# A nanobody against a bacterial SRPBCC family protein

We begin with a 115-residue nanobody, modelled against a bacterial protein of the SRPBCC family.

Target sequence: MRRYIHETVVSTPPESLFRAITELTHWPRWDPELESIEHDGALAPGTRFFLTPRGGPRVRMSIEKAEAPSCFSDLSHLPLATLRTVHEFHPVPGGGTRVRLTLEVFGPLGFLWDRLLVRKQAAGAEAQTRAFVRHVEQRS

Starting nanobody: QVQLQESGGGLVQAGGSLRLSCAASGSITGLSVFTWYRQAPGKQREWVATMIGDLHEMYASSVEGRFTLSRDNAKNTVYLQMNSLKPEDTAVYYCNLFWRDRFYWGQGTQVTVSS

Here is the predicted structure of the unmutated complex.
């Protein structure tokens, strides 16, 4: 198993961040690596959806956890591996929100997907988080 | 140490076919991952297809149904069969190998599809 953690503090409230991250079909609006999301609106654990990165292929996804307003976790089902992506939103003293992104990759080919994909995603975590927060703030 | 040699590129009319080869030098034992990328002039390099050992093949949406990977383990060679070629497929095609936690690149082979 390989794990990457990125944290940043923003002024946006946890409720606004959680609402936005759970609007799955809007992810391509703030993530330029994504072409589309196919999702029916349900947030129950085990809900399946599809993510298509720019260029493909279409990736099978499931929701692991959706606990308003503090945590959204999804699973990407890769060949012989799973990538868990966890977004956490926790209030901090003084009115800000700590945004924590955790990327975990595991399974028989987890080491492969770490080197091919996840390490690069982790390296871009700050830029992605800032784009997400900007998207949330522009909506409100 | 490991060297990759691409071959099979050339000029072809739209609707035509080409078969690219990527031959690896030396003895490639254990899990190997071969990936084809392509790069058109003035564009970023894009992923085309990946073969994970003998276990799994994946294709970019732009080529799925038209391009097919295959492998000859005795020759340490991976093939990319490209059918129904379009002018948009014009690019330099690069073979990449991931093996024993290292990446290896070929020099590329030019594919030109005329309209």
């Amino acid at each position: 198993m390989r794990r990457y953690i990125h944290e940043t503090v923003v002024s946006t409230p946890p409720e606004s961040l959680f609402r936005a991250i759970t609007e799955l079909t809007h992810w391509p609006r703030w993530d330029p690596e994504l072409e589309s999301i196919e999702h029916d609106g349900a947030l129950a654990p085990g809900t399946r959806f599809f993510l298509t990165p720019r260029g493909g292929p279409r990736v099978r996804m499931s929701i692991e956890k959706a606990e308003a307003p503090s945590c959204f976790s999804d699973l990407s089902h890769l060949p012989l591996a799973t990538l868990r992506t966890v977004h956490e939103f926790h209030p901090v003293p003084g009115g800000g929100t700590r945004v924590r992104l955790t990327l975990e990759v595991f399974g028989p080919l987890g080491f492969l997907w770490d080197r091919l994909l996840v390490r690069k995603q982790a390296a871009g975590a700050e830029a992605q988080t800032r784009a997400f927060v900007r998207h949330v703030e522009q909506r409100s | 140490q490991v060297q990759l040699q691409e071959s099979g590129g050339g000029l072809v009319q739209a609707g035509g076919s080409l078969r690219l080869s990527c031959a690896a030098s030396g003895s490639i034992t254990g899990l190997s991952v071969f990936t084809w990328y392509r790069q058109a002039p003035g564009k970023q390099r894009e992923w085309v297809a990946t073969m994970i050992g003998d276990l799994h093949e994946m294709y970019a949406s732009s080529v799925e149904g038209r391009f097919t990977l295959s492998r000859d383990n005795a020759k340490n060679t991976v093939y990319l069969q490209m059918n129904s070629l379009k002018p948009e497929d014009t690019a330099v095609y690069y073979c990449n190998l991931f093996w024993r936690d290292r990446f290896y690149w070929g020099q590329g082979t030019q594919v030109t599809v005329s309209s």

Numbering is sequential along each chain and follows no antibody scheme. The effect of each mutation is inferred from predicted structures, so poses and outcomes alike are computed, not measured.

The nanobody sits against a largely hydrophobic helix and the loops nearby. Its L31, in CDR1, meets the target's F111, while V33, I52 and F98, one from each CDR, gather around the target's L112. In CDR2, H56 rests on target P79 and M58 on target W113. In CDR3, D101 forms a salt bridge and a backbone hydrogen bond with target R115, which F98 also touches, and F103 lies against target R115 and L116. From the framework, W47 covers target G56 and P57, and S61 makes a backbone-to-backbone hydrogen bond with target G55.

Each step mutates the best nanobody so far, which we call the parent.

1. L31→I, in CDR1, is predicted to impair binding. The leucine lies against target F111, but the isoleucine variant cannot be placed reliably. Isoleucine branches closer to the backbone, a shape that this parent may accommodate poorly.

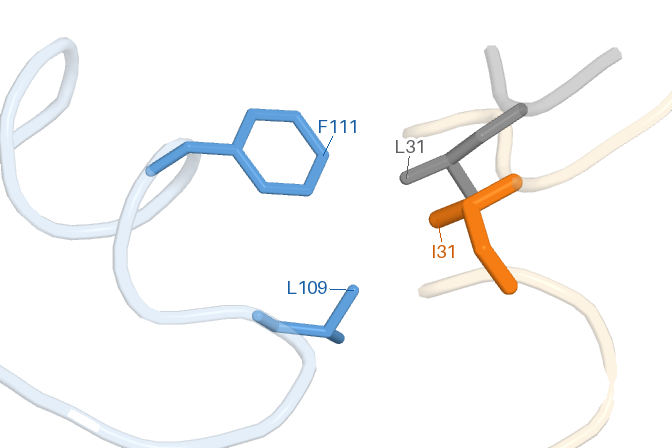
L31→I beside target L109 and F111, with the old side chain in gray, the new one in orange and target residues in blue. Only one of the repeated predictions is pictured each time, with dashes for its possible hydrogen bonds; a bond that most other predictions lack is treated as absent in the text.

2. With F98→L, in CDR3, the modelled interface deteriorates. The phenylalanine ring spans target L112 and R115, and without it the pose is uncertain. Leucine may fill too little of that space in these surroundings.

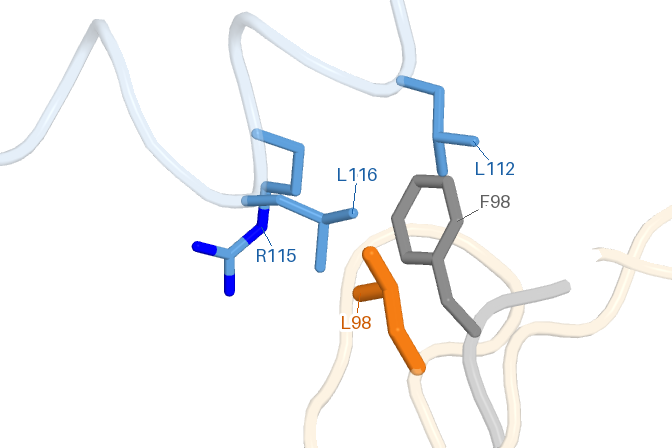
F98→L with target L112, R115 and L116.

3. H56→F, in CDR2, is predicted to stabilize the complex. Histidine touches target P79, whereas phenylalanine reaches both P79 and L80. A larger, nonpolar ring plausibly suits a loop that presents proline and leucine. F56 is carried forward.

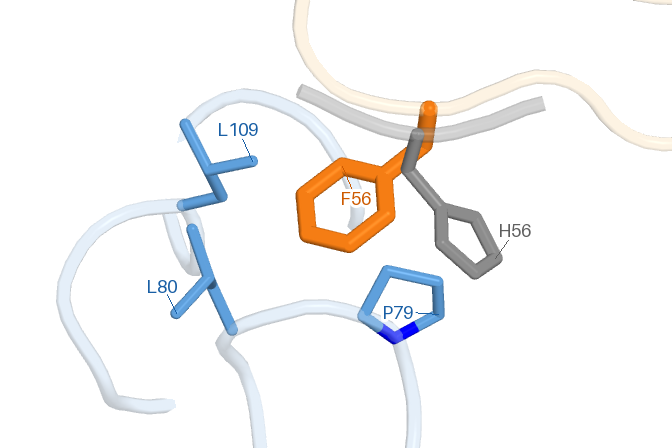
H56→F with target P79, L80 and L109.

4. Together, L31→I and F98→L are predicted to destabilize the complex. In the parent, L31 only grazes target L109, F111 and L112, while F98 rests on L112 and R115. The double mutant finds no dependable pose, and we cannot apportion the loss.

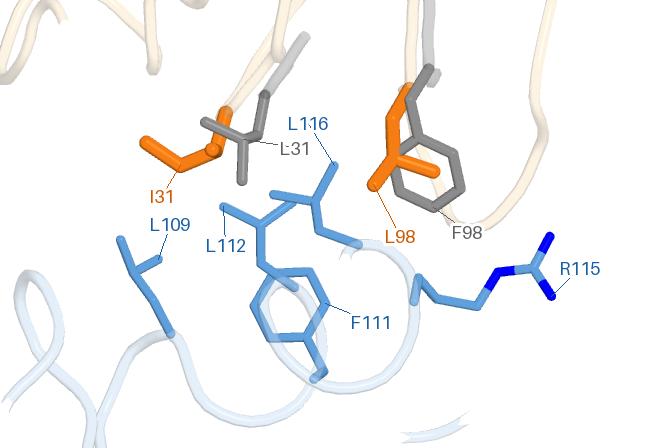
L31→I and F98→L with target L109, F111, L112, R115 and L116.

5. L31→N with M58→L is predicted to impair binding severely. The first puts a polar amide beside hydrophobic target residues. The second replaces the flexible methionine on target W113 with a shorter, branched chain. Either could be costly, and no clear pose emerges to tell us which.

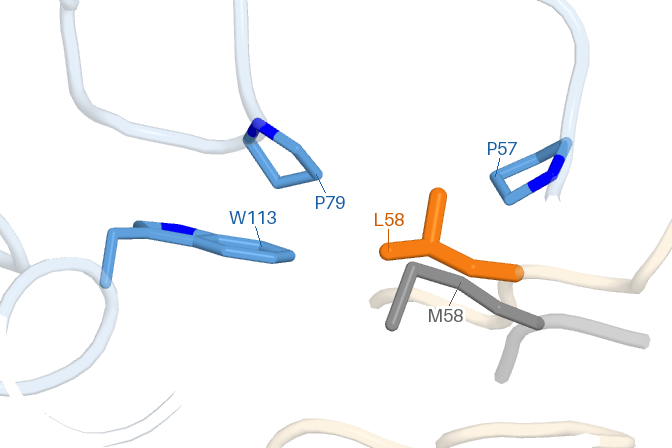
M58→L with target P57, P79 and W113.

6. F98→L alone, now in the F56 parent, is predicted to impair binding. Leucine keeps target R115 but trades L112 for L116, and the nanobody's S61 loses its hydrogen bond to target G55. That distant loss suggests a small shift in how the whole nanobody sits.

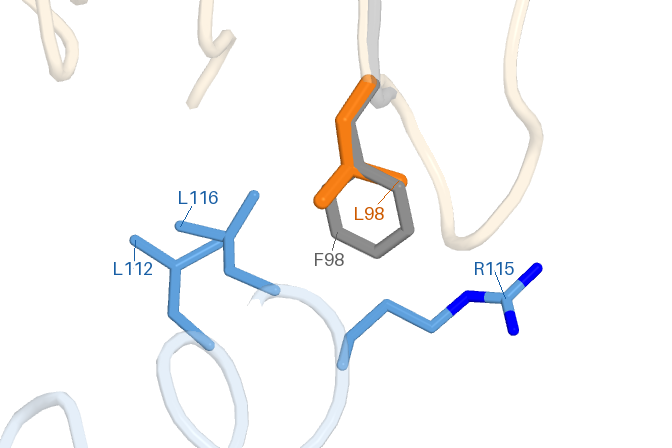
F98→L in the F56 parent, with target L112, R115 and L116.

7. Under F98→I, the modelled interface deteriorates sharply. The ring's contacts with target L112 and R115 give way to an uncertain pose. Isoleucine fares worse than leucine in the same parent, so shape seems to matter as well as size.

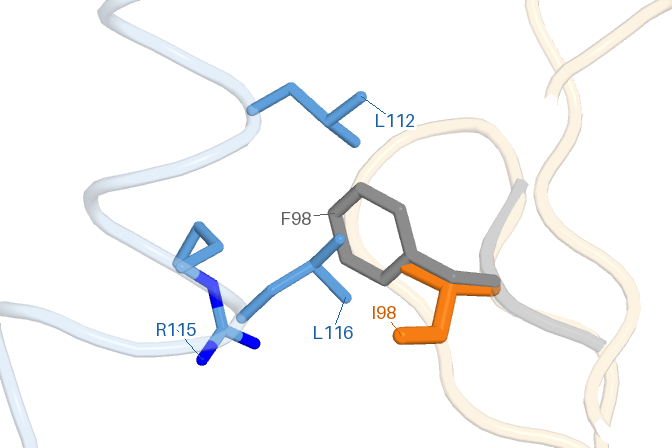
F98→I, with the variant laid onto the parent's pose, beside target L112, R115 and L116.

8. F56→L is predicted to destabilize the complex greatly. Phenylalanine covers target P79 and L80, while the leucine variant has no reliable placement. Hydrophobicity alone seems insufficient here, perhaps because a flat ring lies better against proline.

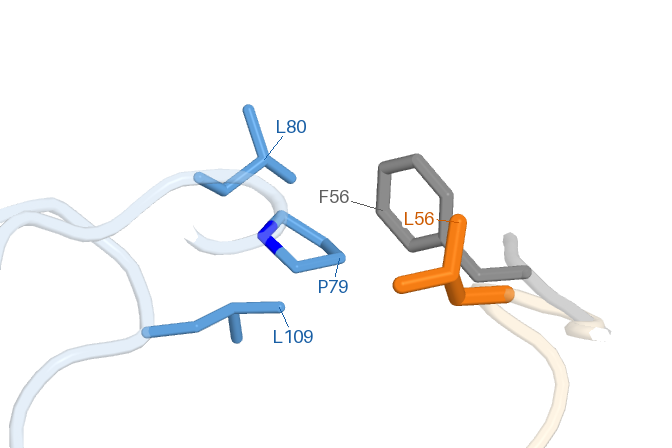
F56→L with target P79, L80 and L109.

9. V33→A, in CDR1, with F98→L is predicted to improve binding. Position 33 moves from target L112 to L116, and L98 now touches L112, R115 and L116. Elsewhere, the nanobody's L31 settles against L112 and its D101 lies closer along R115, though F103 loses L116. F98→L alone was unfavorable in this parent, so the smaller alanine may make room for leucine to seat against the helix. Alanine is not tested alone, and both mutations are carried forward.

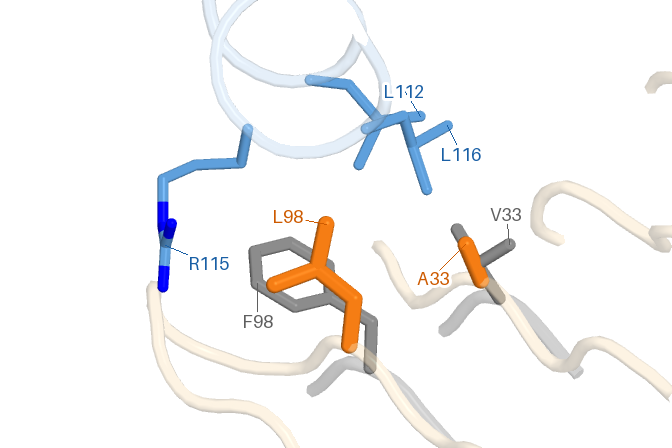
V33→A and F98→L with target L112, R115 and L116.

10. With F56→I and L98→V, the modelled interface deteriorates badly. The parent's F56 touches target P79, L80 and L109, and its L98 touches L112, R115 and L116. Both replacements are smaller and branch near the backbone. The pose becomes uncertain, and we cannot separate their effects.

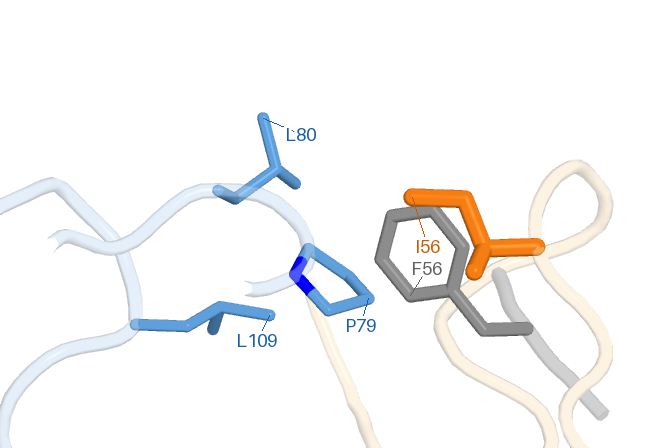
F56→I with target P79, L80 and L109.

11. L55→T, in CDR2, is predicted to impair binding greatly. The leucine merely brushes target L80 and L109, yet the threonine variant cannot be placed with confidence. Such light contacts do not explain so large a loss, though leucine may shelter the interface edge or support the loop.

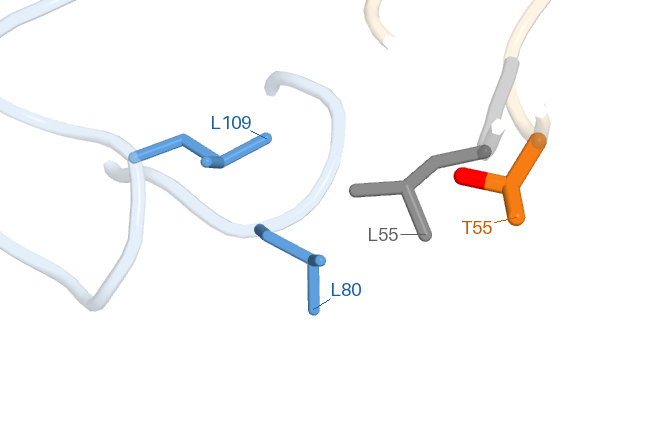
L55→T with target L80 and L109.

12. A33→V with E57→I is predicted to destabilize the complex. Valine keeps alanine's contact with target L116 and adds L112, while neither residue at 57, in CDR2, steadily touches the target. Extra contact is no guarantee of a better fit. Crowding near L98 is possible, but this step cannot assign the cause.

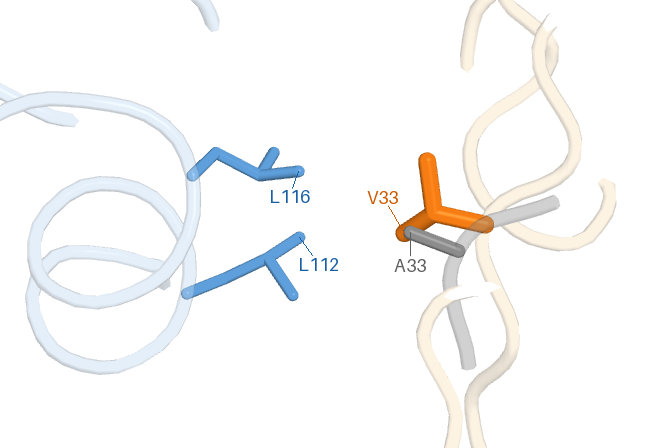
A33→V with target L112 and L116.

13. For I52→L, in CDR2, we see a large predicted loss of stability in the complex. Isoleucine nestles against target L112 and W113, and its isomer yields no trustworthy pose. With volume unchanged, the position of the branch is the likely issue.

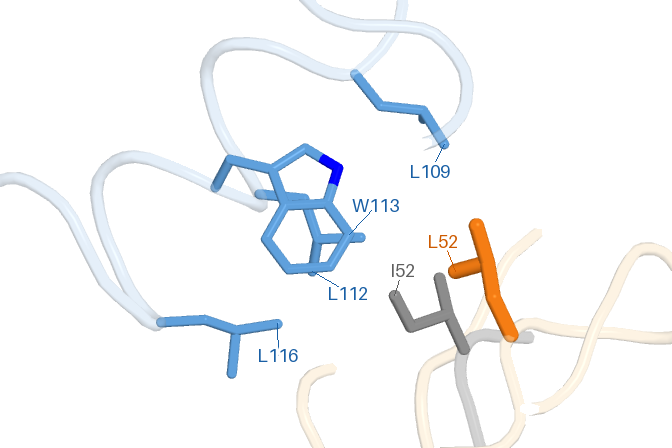
I52→L with target L109, L112, W113 and L116.

14. L98→K is predicted to impair binding severely. Leucine lies among target L112, R115 and L116, whereas the lysine variant's placement is unresolved. A positive charge between leucines and beside an arginine would probably be hard to accommodate.

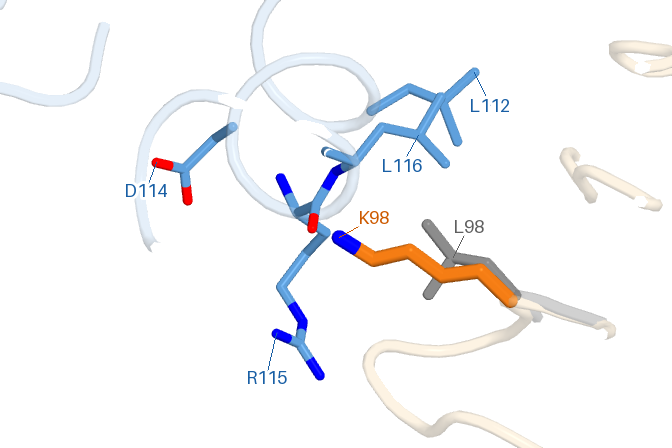
L98→K, with the variant laid onto the parent's pose, beside target L112, D114, R115 and L116.

15. With L31→I, now in the parent carrying A33, F56 and L98, the modelled interface improves. Position 31 keeps target F111 and exchanges L112 for L109, while the nanobody's A33 picks up L112. This mutation was unfavorable in step 1, so its value depends on context. Perhaps the repacking around L112 now frees position 31 to lean toward L109. I31 is carried forward.

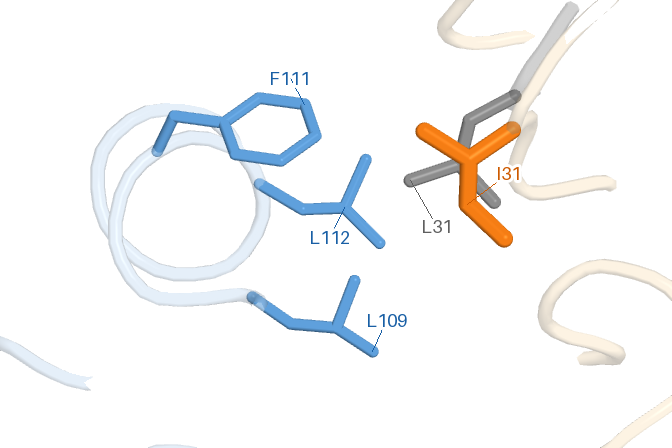
L31→I in the later parent, with target L109, F111 and L112.

16. F34→W, in CDR1, leaves predicted binding essentially unchanged. Neither ring makes lasting contact with the target, which probably explains the indifference. The parent keeps F34.

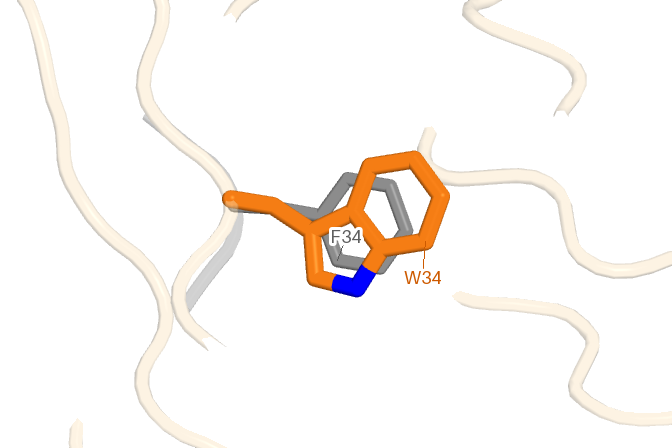
F34→W, with no target residue close enough to be drawn.

17. E57→I alone leaves the modelled interface about as good as before. Neither side chain engages the target steadily, although the nanobody's A33 loses its contact with target L112. This points to A33→V as the likelier cause of the loss in step 12, with the caution that the parent has since changed. E57 stays.

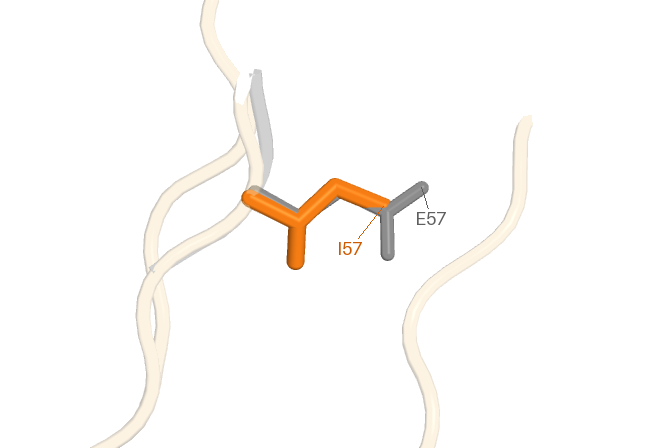
E57→I, with no target residue near enough to be shown.

18. F56→M is predicted to destabilize the complex greatly. Methionine holds on to target P79 but loses L80. As with leucine in step 8, a nonpolar chain seems a poor substitute for the broad, rigid ring.

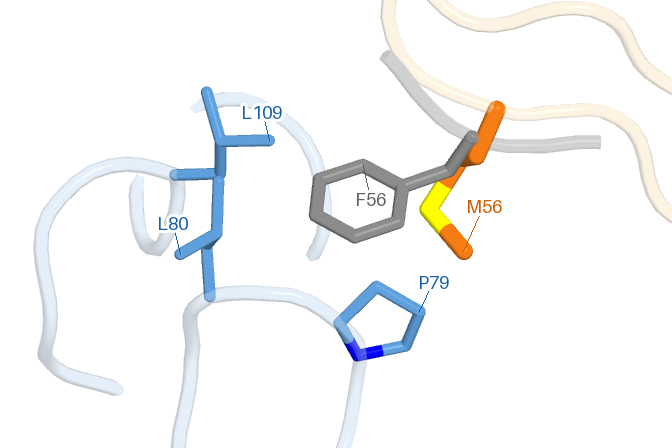
F56→M with target P79, L80 and L109.

The best design overall is the one from step 15, carrying L31→I, V33→A, H56→F and F98→L. It is predicted to bind far better than the starting nanobody, although confidence in its modelled interface is only moderate.

Final nanobody: QVQLQESGGGLVQAGGSLRLSCAASGSITGISAFTWYRQAPGKQREWVATMIGDLFEMYASSVEGRFTLSRDNAKNTVYLQMNSLKPEDTAVYYCNLLWRDRFYWGQGTQVTVSS

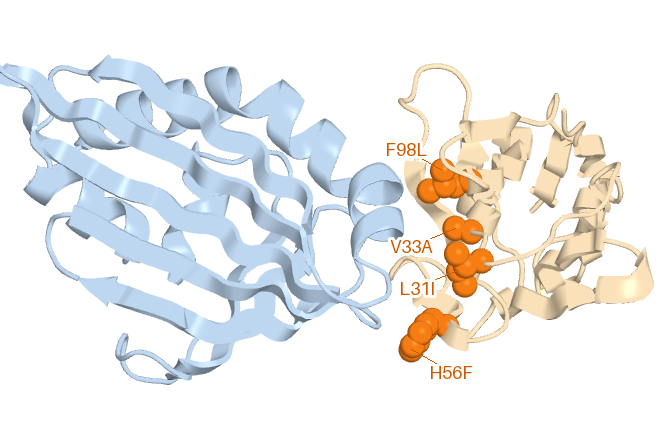
The final complex, with the target in pale blue, the nanobody in pale orange and the side chains that differ from the start as orange spheres.

So what does this target want from a binder? The predictions favor closely fitted nonpolar side chains along its helix: isoleucine at nanobody position 52 against target L112 and W113, and a small alanine at 33 paired with leucine at 98 around target L112, R115 and L116. With that pair and F56 in place, they favor isoleucine at 31 against target L109 and F111. On the target's P79 and L80, phenylalanine at 56 is the best residue tried, and leucine is preferred to threonine next door at 55.

The final model also retains M58 on target P79 and W113, D101 and F103 on target R115, and the framework's W47 and S61 on the target loop from G55 to P57. None of these is tested individually.

The predictions argue against lysine or isoleucine at 98, leucine at 52 and aliphatic replacements at 56, and they show no gain from the mutations tried at 34 and 57. Above all, they favor judging neighboring positions together, since a mutation that impairs predicted binding in one parent can help in another.